# Fitting a nanobody to a LytTR-type domain

How can a binder cover greasy side chains without stranding the charges and backbone groups beside them? Burying nonpolar surface is favorable, but polar groups stripped of water need new partners. The HTH LytTR-type domain-containing protein from Runella sp. posed this problem with a site of loops and helices that mixed both kinds of surface.

Target sequence: MIALTQPNLPAFTQLSLLGGHVRIDFCDIVFIEGQGNYTKFHTREGQRILTSKSLSFYRETLPAEFLRVHKSYFVNSLFIKALDKEVVLLTNEVSIPVSRRRRREIKLQTSLQKI

Starting nanobody (VHH): QVQLQESGGGLVQAGGSLRLSCAASGRVNKIFAMGWFRKAPGKEREFVAAIRLLVGETYYADSVKGRFAFSRDNAKNTVYLQMNSLKPEDTAVYYCVARGNPEGSFRREDKYDYWGQGTQVTVSS

Predicted starting complex, target first:
């Protein structure tokens, strides 16, 4: 869900993008993709939102449910369907590569967040 | 980085109700879970309740289960603890707590990085 709201204030469950013109619930973000100095957000409803900040910028704003699985990707663990050595399969059938270096961290973090 | 402000404490008769509030500010999007601990005179500080913010899962101490319940207002970055059927044994200072790290039991006080100043709840006979 995207709405124009008061810009720049952090919120429990929402991310503010594009100078506050777009606010997205964390639960609606499926995965996040870095492309050089830009970041693309992939939402549950299929929307793609491009920002002019790098993926690393968002590391400080994302809750622990978002796992850095690759240098170019964060994945929302709420949408993980399956985890393999080389890929994470998401509930929307997208496969995201997992770097070898990050494999252990993902395994640990998904184990700690199970409900 | 995260500041917590409690309110809603006070004096109430046994059997009565109070609602505690905890408003979070700062880097609130990094919070994994929030909760409450309480300290009564002559007792160790003890776990009361916790909520995992993003998914809404709640955890309660056995002594309060069925009497205390979470609610929240995400627009105000605030969680509430509704305390019903209060007993004199519930008399304590109640501390709002928050943690960013998902590791470890929600019941362990050493896992919570952020603590409010506390609010006094007094339940008279």
């Amino acid at each position: 869900m995207i709405a124009l709201t008061q810009p720049n204030l952090p919120a429990f469950t929402q991310l503010s993008l594009l100078g506050g013109h777009v606010r997205i619930d964390f639960c609606d973000i499926v995965f996040i993709e870095g492309q050089g100095n830009y970041t693309k957000f992939h939402t549950r409803e299929g929307q793609r939102i491009l920002t002019s900040k790098s993926l690393s910028f968002y590391r400080e704003t994302l809750p622990a449910e978002f796992l850095r699985v690759h240098k170019s990707y964060f994945v929302n663990s709420l949408f993980i369907k399956a985890l393999d050595k080389e890929v994470v399969l998401l509930t929307n059938e997208v496969s995201i590569p997992v770097s070898r270096r990050r494999r252990r961290e993902i395994k640990l973090q998904t184990s700690l967040q199970k409900i | 980085q995260v500041q917590l402000q409690e309110s809603g404490g006070g004096l109430v008769q046994a059997g009565g109700s109070l609602r505690l509030s905890c408003a979070a500010s700062g880097r609130v999007n990094k919070i994994f879970a929030m909760g409450w601990f309480r300290k009564a005179p002559g007792k160790e500080r003890e776990f009361v309740a916790a909520i995992r913010l993003l998914v809404g899962e709640t955890y309660y101490a056995d002594s309060v289960k069925g009497r205390f319940a979470f609610s929240r207002d995400n627009a105000k970055n605030t969680v509430y603890l509704q305390m019903n059927s209060l007993k004199p044994e519930d008399t304590a200072v109640y501390y709002c707590v928050a943690r960013g790290n998902p590791e470890g039991s929600f019941r362990r006080e050493d896992k919570y990085d952020y603590w409010g100043q506390g609010t006094q709840v007094t339940v008279s006979s």

All structures and effects on binding described here were predicted by computer, not measured in a laboratory. Residues are numbered sequentially along each chain, without an antibody numbering scheme.

Initially, the binder's CDR1, CDR2 and framework surrounded target Phe12. Binder Arg27 and Arg52 formed salt bridges with target Glu60 and Glu65, respectively, while CDR3 touched target Ala64 and Leu112. Each mutant was made from, and compared with, the best design so far.

## 1. Positions 26 and 54

Threonine in place of Gly26 (CDR1), with isoleucine in place of Leu54 (CDR2), was predicted to be strongly deleterious. No reliable complex emerged. Gly26 had only grazed target Pro10, whereas Leu54 had nestled against target Phe26, Cys27, Glu65 and Leu78. Both replacements branch at the beta carbon, so either might have strained its loop.

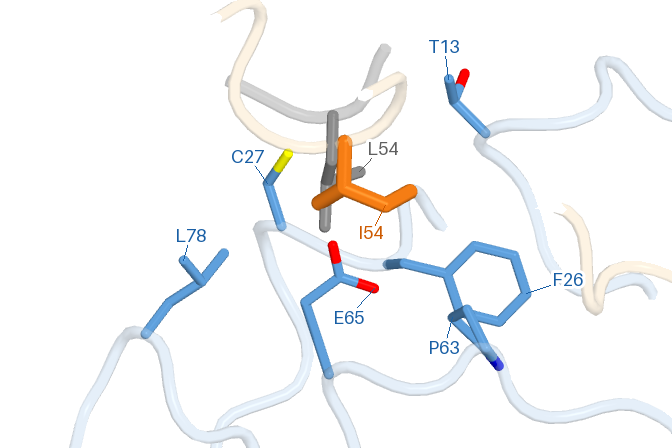
Isoleucine in place of Leu54 near target Phe26, Cys27 and Leu78, with the old side chain gray, the new one orange and target residues blue. In every panel, a dashed line is a polar contact in that particular model; the text counts only contacts that most of the models share.

## 2. Positions 32 and 53

With tyrosine in place of Phe32 (CDR1) and isoleucine in place of Leu53 (CDR2), the modelled interaction got stronger. Both were carried forward. Like their predecessors, Tyr32 lay against target Glu65 and Ile53 against target Phe12. The framework's contacts with Phe12 shifted from Ala24 and Val79 to Asn74. A hydroxyl may suit the polar surroundings of Glu65, but the contacts did not explain the gain.

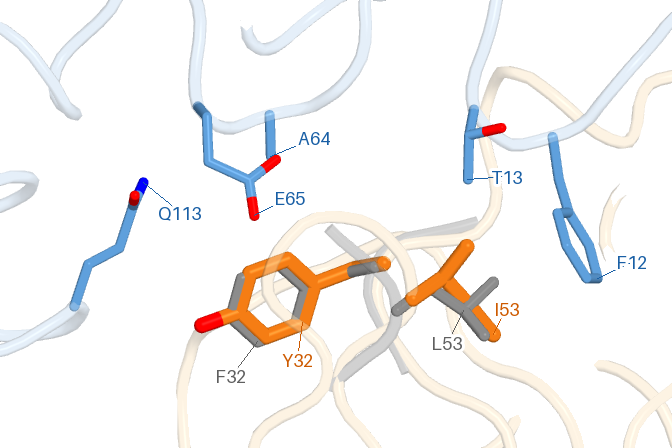
Tyrosine in place of Phe32 and isoleucine in place of Leu53, with target Phe12 and Glu65.

## 3. Position 104

Serine in place of Gly104 (CDR3) was expected to help, and it was kept. Glycine had made no lasting contact. Serine hydrogen-bonded to target Leu112, including backbone to backbone, and touched target Lys114. Binder Asn29 also gained a bond to the backbone of target Glu60. Being less flexible than glycine, serine may have steadied the loop.

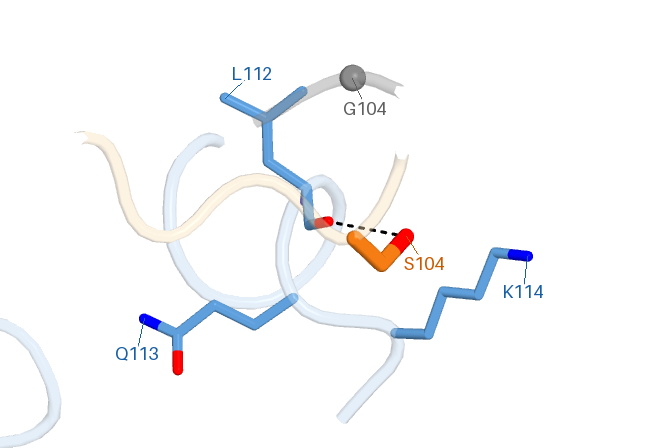
Serine in place of Gly104 near target Leu112 and Lys114, with the old binder laid onto the new pose.

## 4. Position 106

Leucine in place of Phe106 (CDR3) was disfavored by the calculation and was not adopted. Neither residue consistently touched the target, yet binder Ser104 lost its backbone-to-backbone bond with target Leu112, and binder Asn29 its bond to target Glu60. The effect was probably indirect, through the shape of the loop.

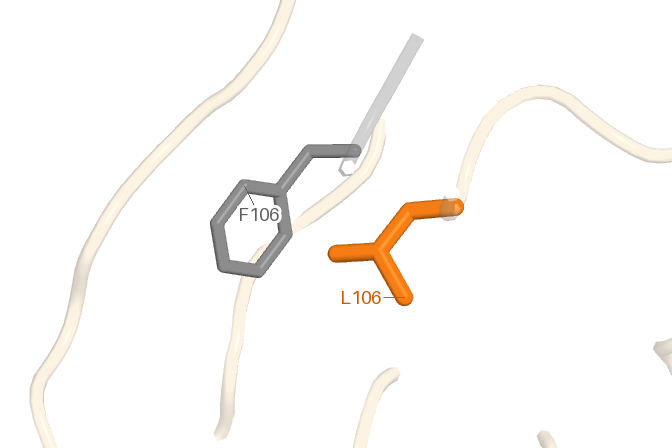
Leucine in place of Phe106, with no target residue close enough to be drawn.

## 5. Positions 101, 102 and 106

Alanine in place of Asn101, leucine in place of Pro102 and leucine in place of Phe106, all in CDR3, were together predicted to be beneficial. This mutant became the best design so far.

Pro102 had touched target Ala64 and Gln113; the longer leucine also reached Gln109 and Leu112. Binder Arg52 gained a hydrogen bond to target Gln113, while positions 101 and 106 still had no regular partner. Broader nonpolar packing by Leu102 was a plausible cause, though it was not isolated. Leu106, unfavorable alone, was carried along with the others.

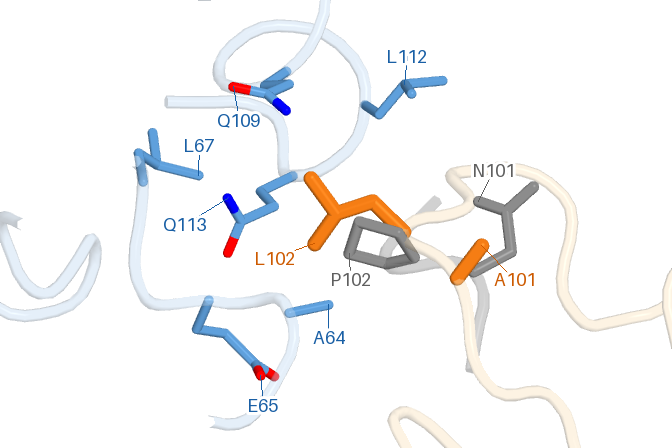
Leucine in place of Pro102 and alanine in place of Asn101, with target Ala64, Gln109, Leu112 and Gln113.

## 6. Positions 52, 53 and 103

Glutamine in place of Arg52, tryptophan in place of Ile53 and isoleucine in place of Glu103 (CDR3) were expected to hurt greatly. The mutant had no dependable placement and was discarded. Glutamine could not reproduce arginine's salt bridge with target Glu65, and tryptophan may have crowded target Phe12. Glu103 had scarcely reached target Leu112.

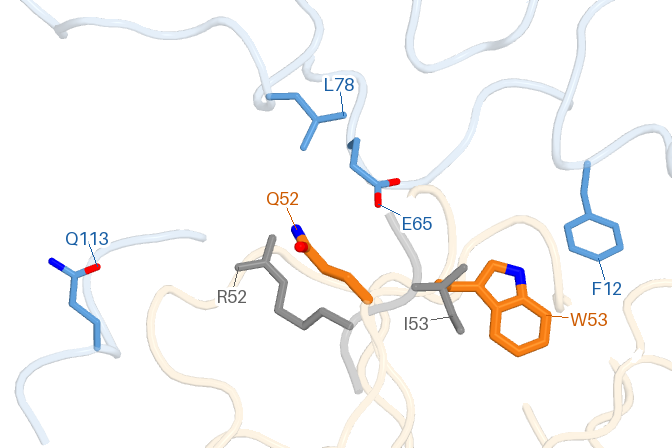
Glutamine in place of Arg52 and tryptophan in place of Ile53, with target Phe12, Glu65 and Gln113.

## 7. Position 53

Leucine in place of Ile53 was predicted to be neutral, so isoleucine stayed. Both isomers rested on target Phe12, which apparently accepted either shape. This suggested that Tyr32 had supplied the gain in mutant 2, although CDR3 had since changed.

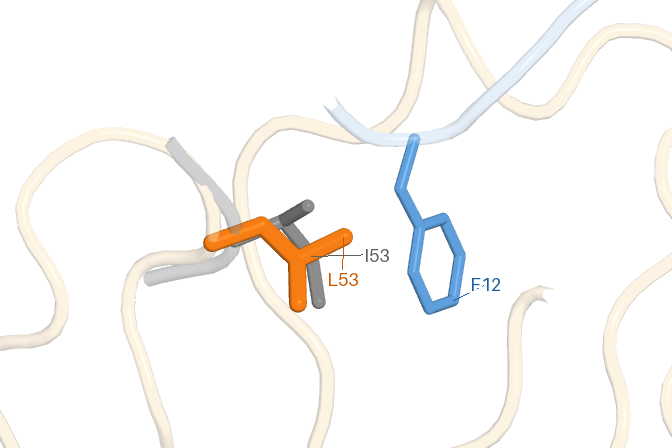
Leucine in place of Ile53 beside target Phe12.

## 8. Positions 28, 29 and 103

The next mutant carried serine in place of Val28, aspartate in place of Asn29 and alanine in place of Glu103. The calculation strongly disfavored it and left its position uncertain. In CDR1, Val28 had covered target Pro10, Ala11 and Phe12, while Asn29 had bonded to the backbone of target Glu60 and Thr61. Serine offers less nonpolar surface, and aspartate cannot donate side-chain hydrogen bonds and might repel Glu60. Either could have outweighed the change at the peripheral position 103.

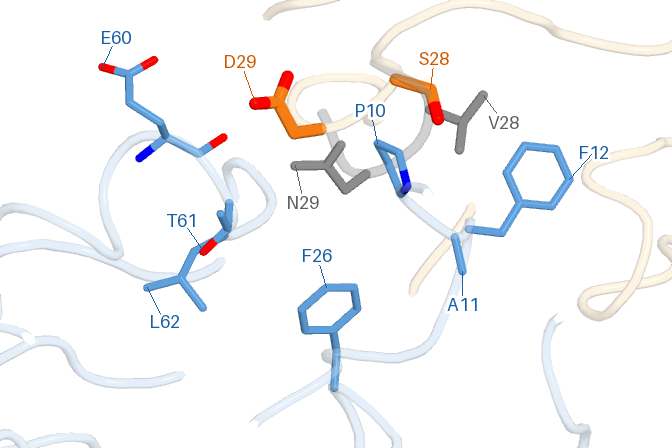
Aspartate in place of Asn29 and serine in place of Val28, laid onto the earlier pose, near target Pro10, Phe12, Glu60 and Thr61.

## 9. Positions 52, 102 and 104

Threonine in place of Arg52, methionine in place of Leu102 and arginine in place of Ser104 made the modelled interaction much weaker. Short, uncharged threonine lost arginine's links to target Glu65 and Gln113. Met102 no longer reached target Leu112, and Arg104 touched it without the backbone bond. Every substitution gave something up, so none could be singled out.

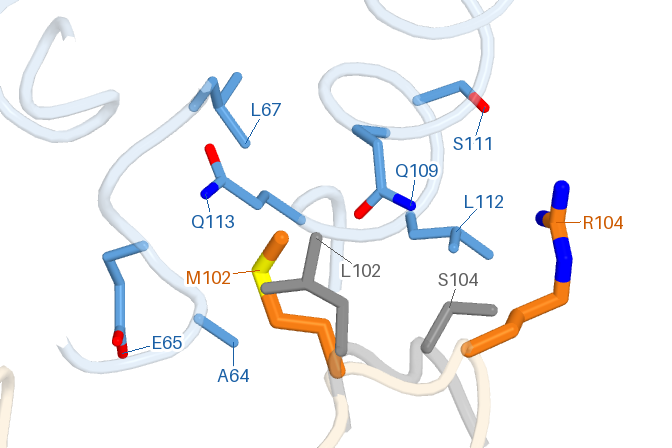
Methionine in place of Leu102 and arginine in place of Ser104, with target Ala64, Gln109, Leu112 and Gln113.

## 10. Positions 32 and 53

Arginine in place of Tyr32, with leucine in place of Ile53, was predicted to be highly deleterious. No convincing arrangement was found. Since Leu53 alone had been neutral, Arg32 was the likely cause. A positive charge might seem to suit target Glu65, but binder Arg52 already paired with it, and a flexible cation may have been a poor substitute for the ring.

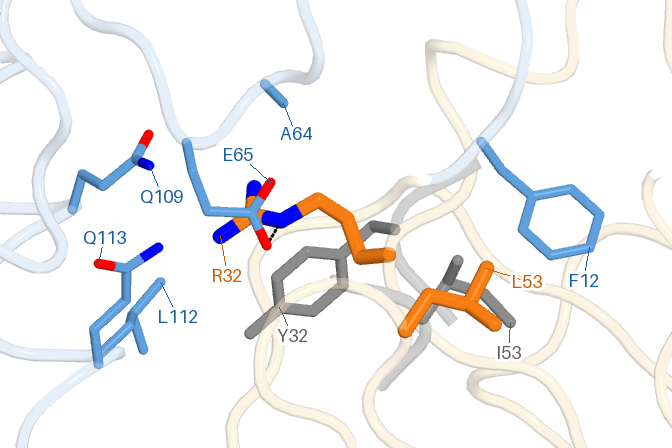
Arginine in place of Tyr32 and leucine in place of Ile53, with target Phe12, Ala64 and Glu65.

## 11. Positions 28, 32 and 52

Glycine in place of Val28, lysine in place of Tyr32 and leucine in place of Arg52 were heavily disfavored by the calculation, which gave no trustworthy complex. Glycine removed the side chain that had covered target Pro10 through Phe12. Both the ring and the arginine beside target Glu65 were gone, and lysine evidently could not offset the combined losses.

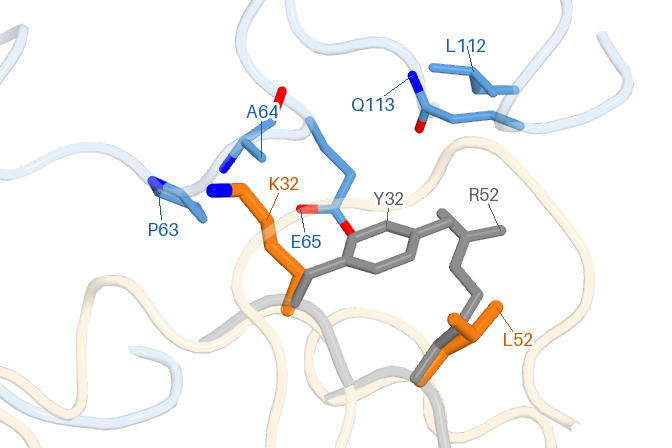
Lysine in place of Tyr32 and leucine in place of Arg52, laid onto the earlier pose, near target Glu65 and Gln113.

## 12. Positions 32, 101 and 104

With phenylalanine in place of Tyr32, phenylalanine in place of Ala101 and glycine in place of Ser104, the modelled interaction weakened sharply. Phe32 still met target Glu65, and Phe101 found no stable partner. Gly104 lost hold of target Leu112, and binder Arg52 lost its bond to target Gln113. The result fitted the earlier gain from Ser104, though the other substitutions may have contributed.

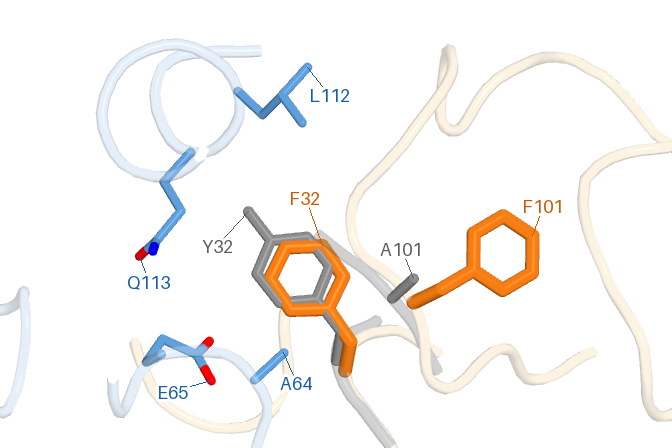
Phenylalanine in place of both Tyr32 and Ala101, with target Ala64, Glu65, Leu112 and Gln113.

## 13. Position 53

Tryptophan in place of Ile53 was expected to hurt badly, even on its own. It still touched target Phe12, but the binder shifted: Ala24 left Phe12, and Val28 left target Pro10 and Ala11. The indole was probably too bulky for a space that leucine and isoleucine both fitted. This substitution might have been enough to account for mutant 6.

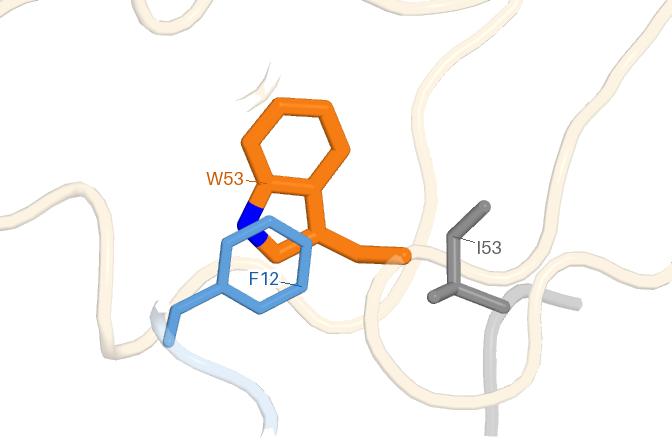
Tryptophan in place of Ile53 beside target Phe12.

## 14. Positions 32, 54 and 104

Histidine in place of Tyr32, phenylalanine in place of Leu54 and tryptophan in place of Ser104 were predicted to be very deleterious. His32 hydrogen-bonded to target Glu65, Phe54 traded target Cys27 for Pro63 and Phe66, and Trp104 kept the backbone bond with target Leu112. However, binder Arg52 lost its links to Glu65 and Gln113, and binder Val55 left target Leu78. The new contacts apparently did not repay those they displaced.

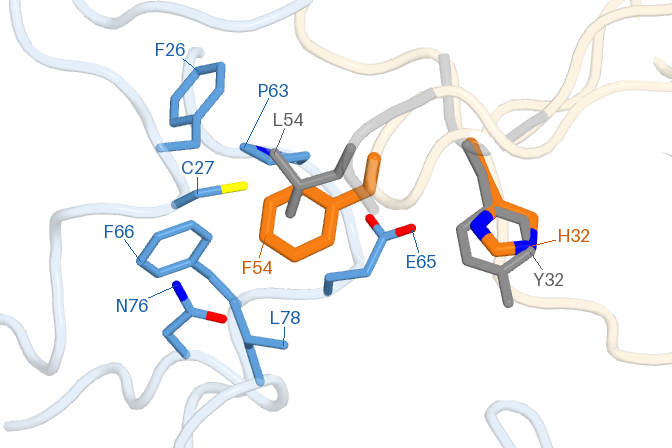
Phenylalanine in place of Leu54 and histidine in place of Tyr32, with target Phe26, Pro63, Glu65, Phe66 and Leu78.

## 15. Positions 27 and 32

Phenylalanine in place of Arg27 (CDR1), with leucine in place of Tyr32, left the modelled interaction far weaker. Arg27 had held target Glu60 by a salt bridge and a backbone hydrogen bond; phenylalanine made no persistent contact. Leu32 still touched target Glu65, but binder Asn29 and Arg52 lost their bonds to target Glu60 and Gln113, respectively. These polar losses probably mattered.

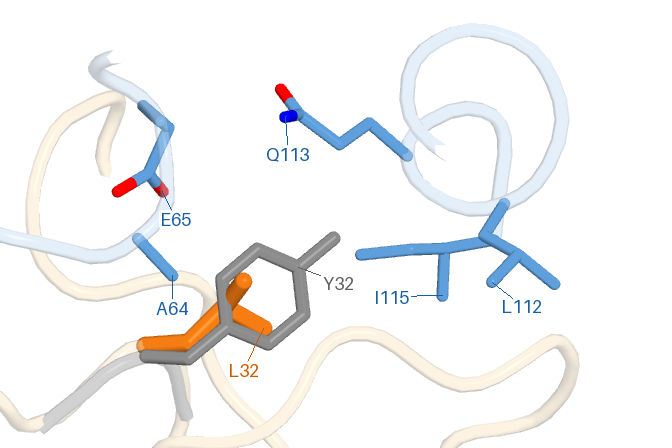
Leucine in place of Tyr32, with target Ala64, Glu65 and Gln113.

## 16. Positions 28 and 52

Glycine in place of Val28, with methionine in place of Arg52, was strongly disfavored by the calculation, and no binding position could be assigned with confidence. Methionine is long like arginine but has no charge to offer target Glu65, and glycine has no side chain to lay on target Phe12. Keeping Tyr32, unlike in mutant 11, was not enough.

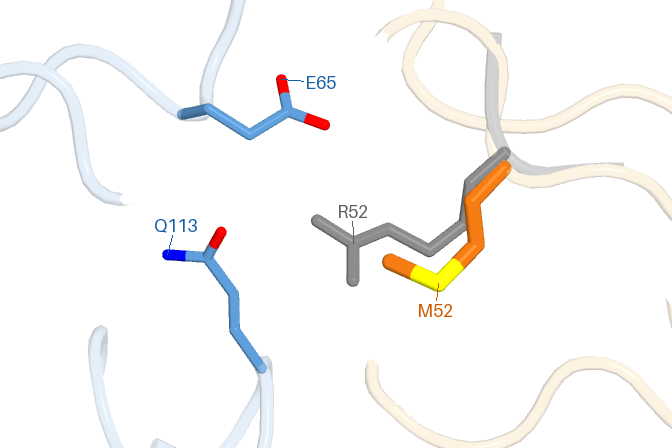
Methionine in place of Arg52, laid onto the earlier pose, with target Glu65 and Gln113.

## 17. Positions 53 and 102

Phenylalanine in place of Ile53 and isoleucine in place of Leu102 were expected to hurt considerably. Phe53 touched target Phe12, but binder Met34 no longer did, and Ile102 fell short of target Gln109. Binder Arg52 lost its salt bridge and hydrogen bond. Crowding by an aromatic residue at 53 would agree with mutant 13, although Ile102 may have shared the responsibility.

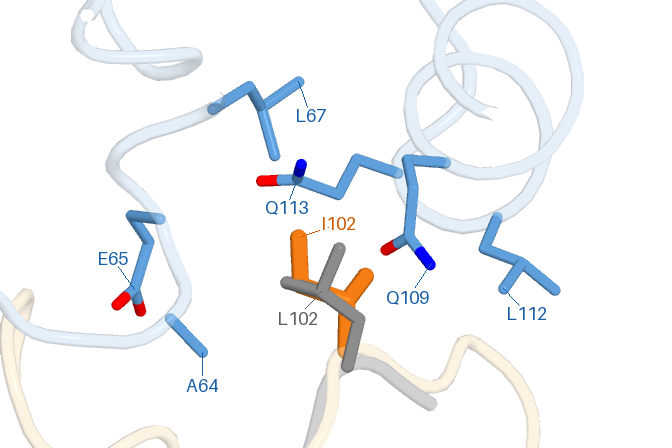
Isoleucine in place of Leu102, with target Ala64, Gln109, Leu112 and Gln113.

## What the target wanted from a binder

Mutant 5 was the best overall, with a confidently modelled interface and predicted binding far better than at the start. It carried Tyr32, Ile53, Ala101, Leu102, Ser104 and Leu106.

Final sequence: QVQLQESGGGLVQAGGSLRLSCAASGRVNKIYAMGWFRKAPGKEREFVAAIRILVGETYYADSVKGRFAFSRDNAKNTVYLQMNSLKPEDTAVYYCVARGALESSLRREDKYDYWGQGTQVTVSS

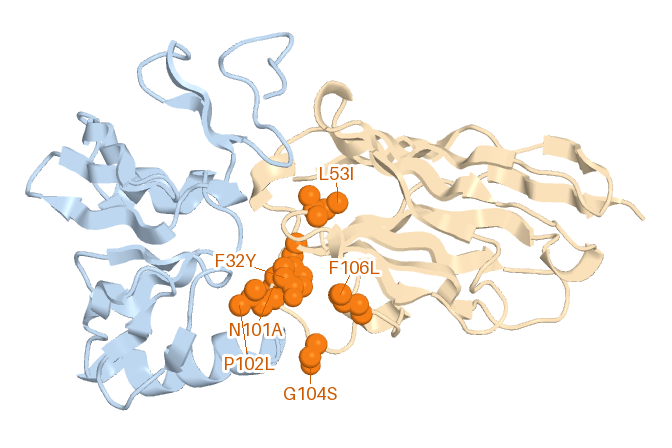
The final complex, with the target pale blue, the binder pale orange and side chains that differ from the start as orange spheres.

The predictions favored moderately sized nonpolar side chains around target Phe12: binder Val28, Met34 and either isoleucine or leucine at 53, backed by the framework. Binder Leu54 and Val55 covered the patch around target Leu78. The favored designs also kept binder Arg27 and Arg52 paired with target Glu60 and Glu65, Tyr32 against Glu65, and Asn29 and Lys30 bonded to the target backbone from Arg59 to Leu62. In CDR3, they placed Leu102 across target Ala64, Gln109, Leu112 and Gln113, and Ser104 against the backbone of Leu112.

The calculations disfavored tryptophan at 53 and a return to glycine at 104 was unpromising. They also disfavored every mutant that put phenylalanine at 53, placed a cation at 32, shrank Val28, or replaced Asn29, Leu54, Arg27 or Arg52, although those changes always came with others. Overall, they favored added packing that left the salt bridges and backbone hydrogen bonds intact.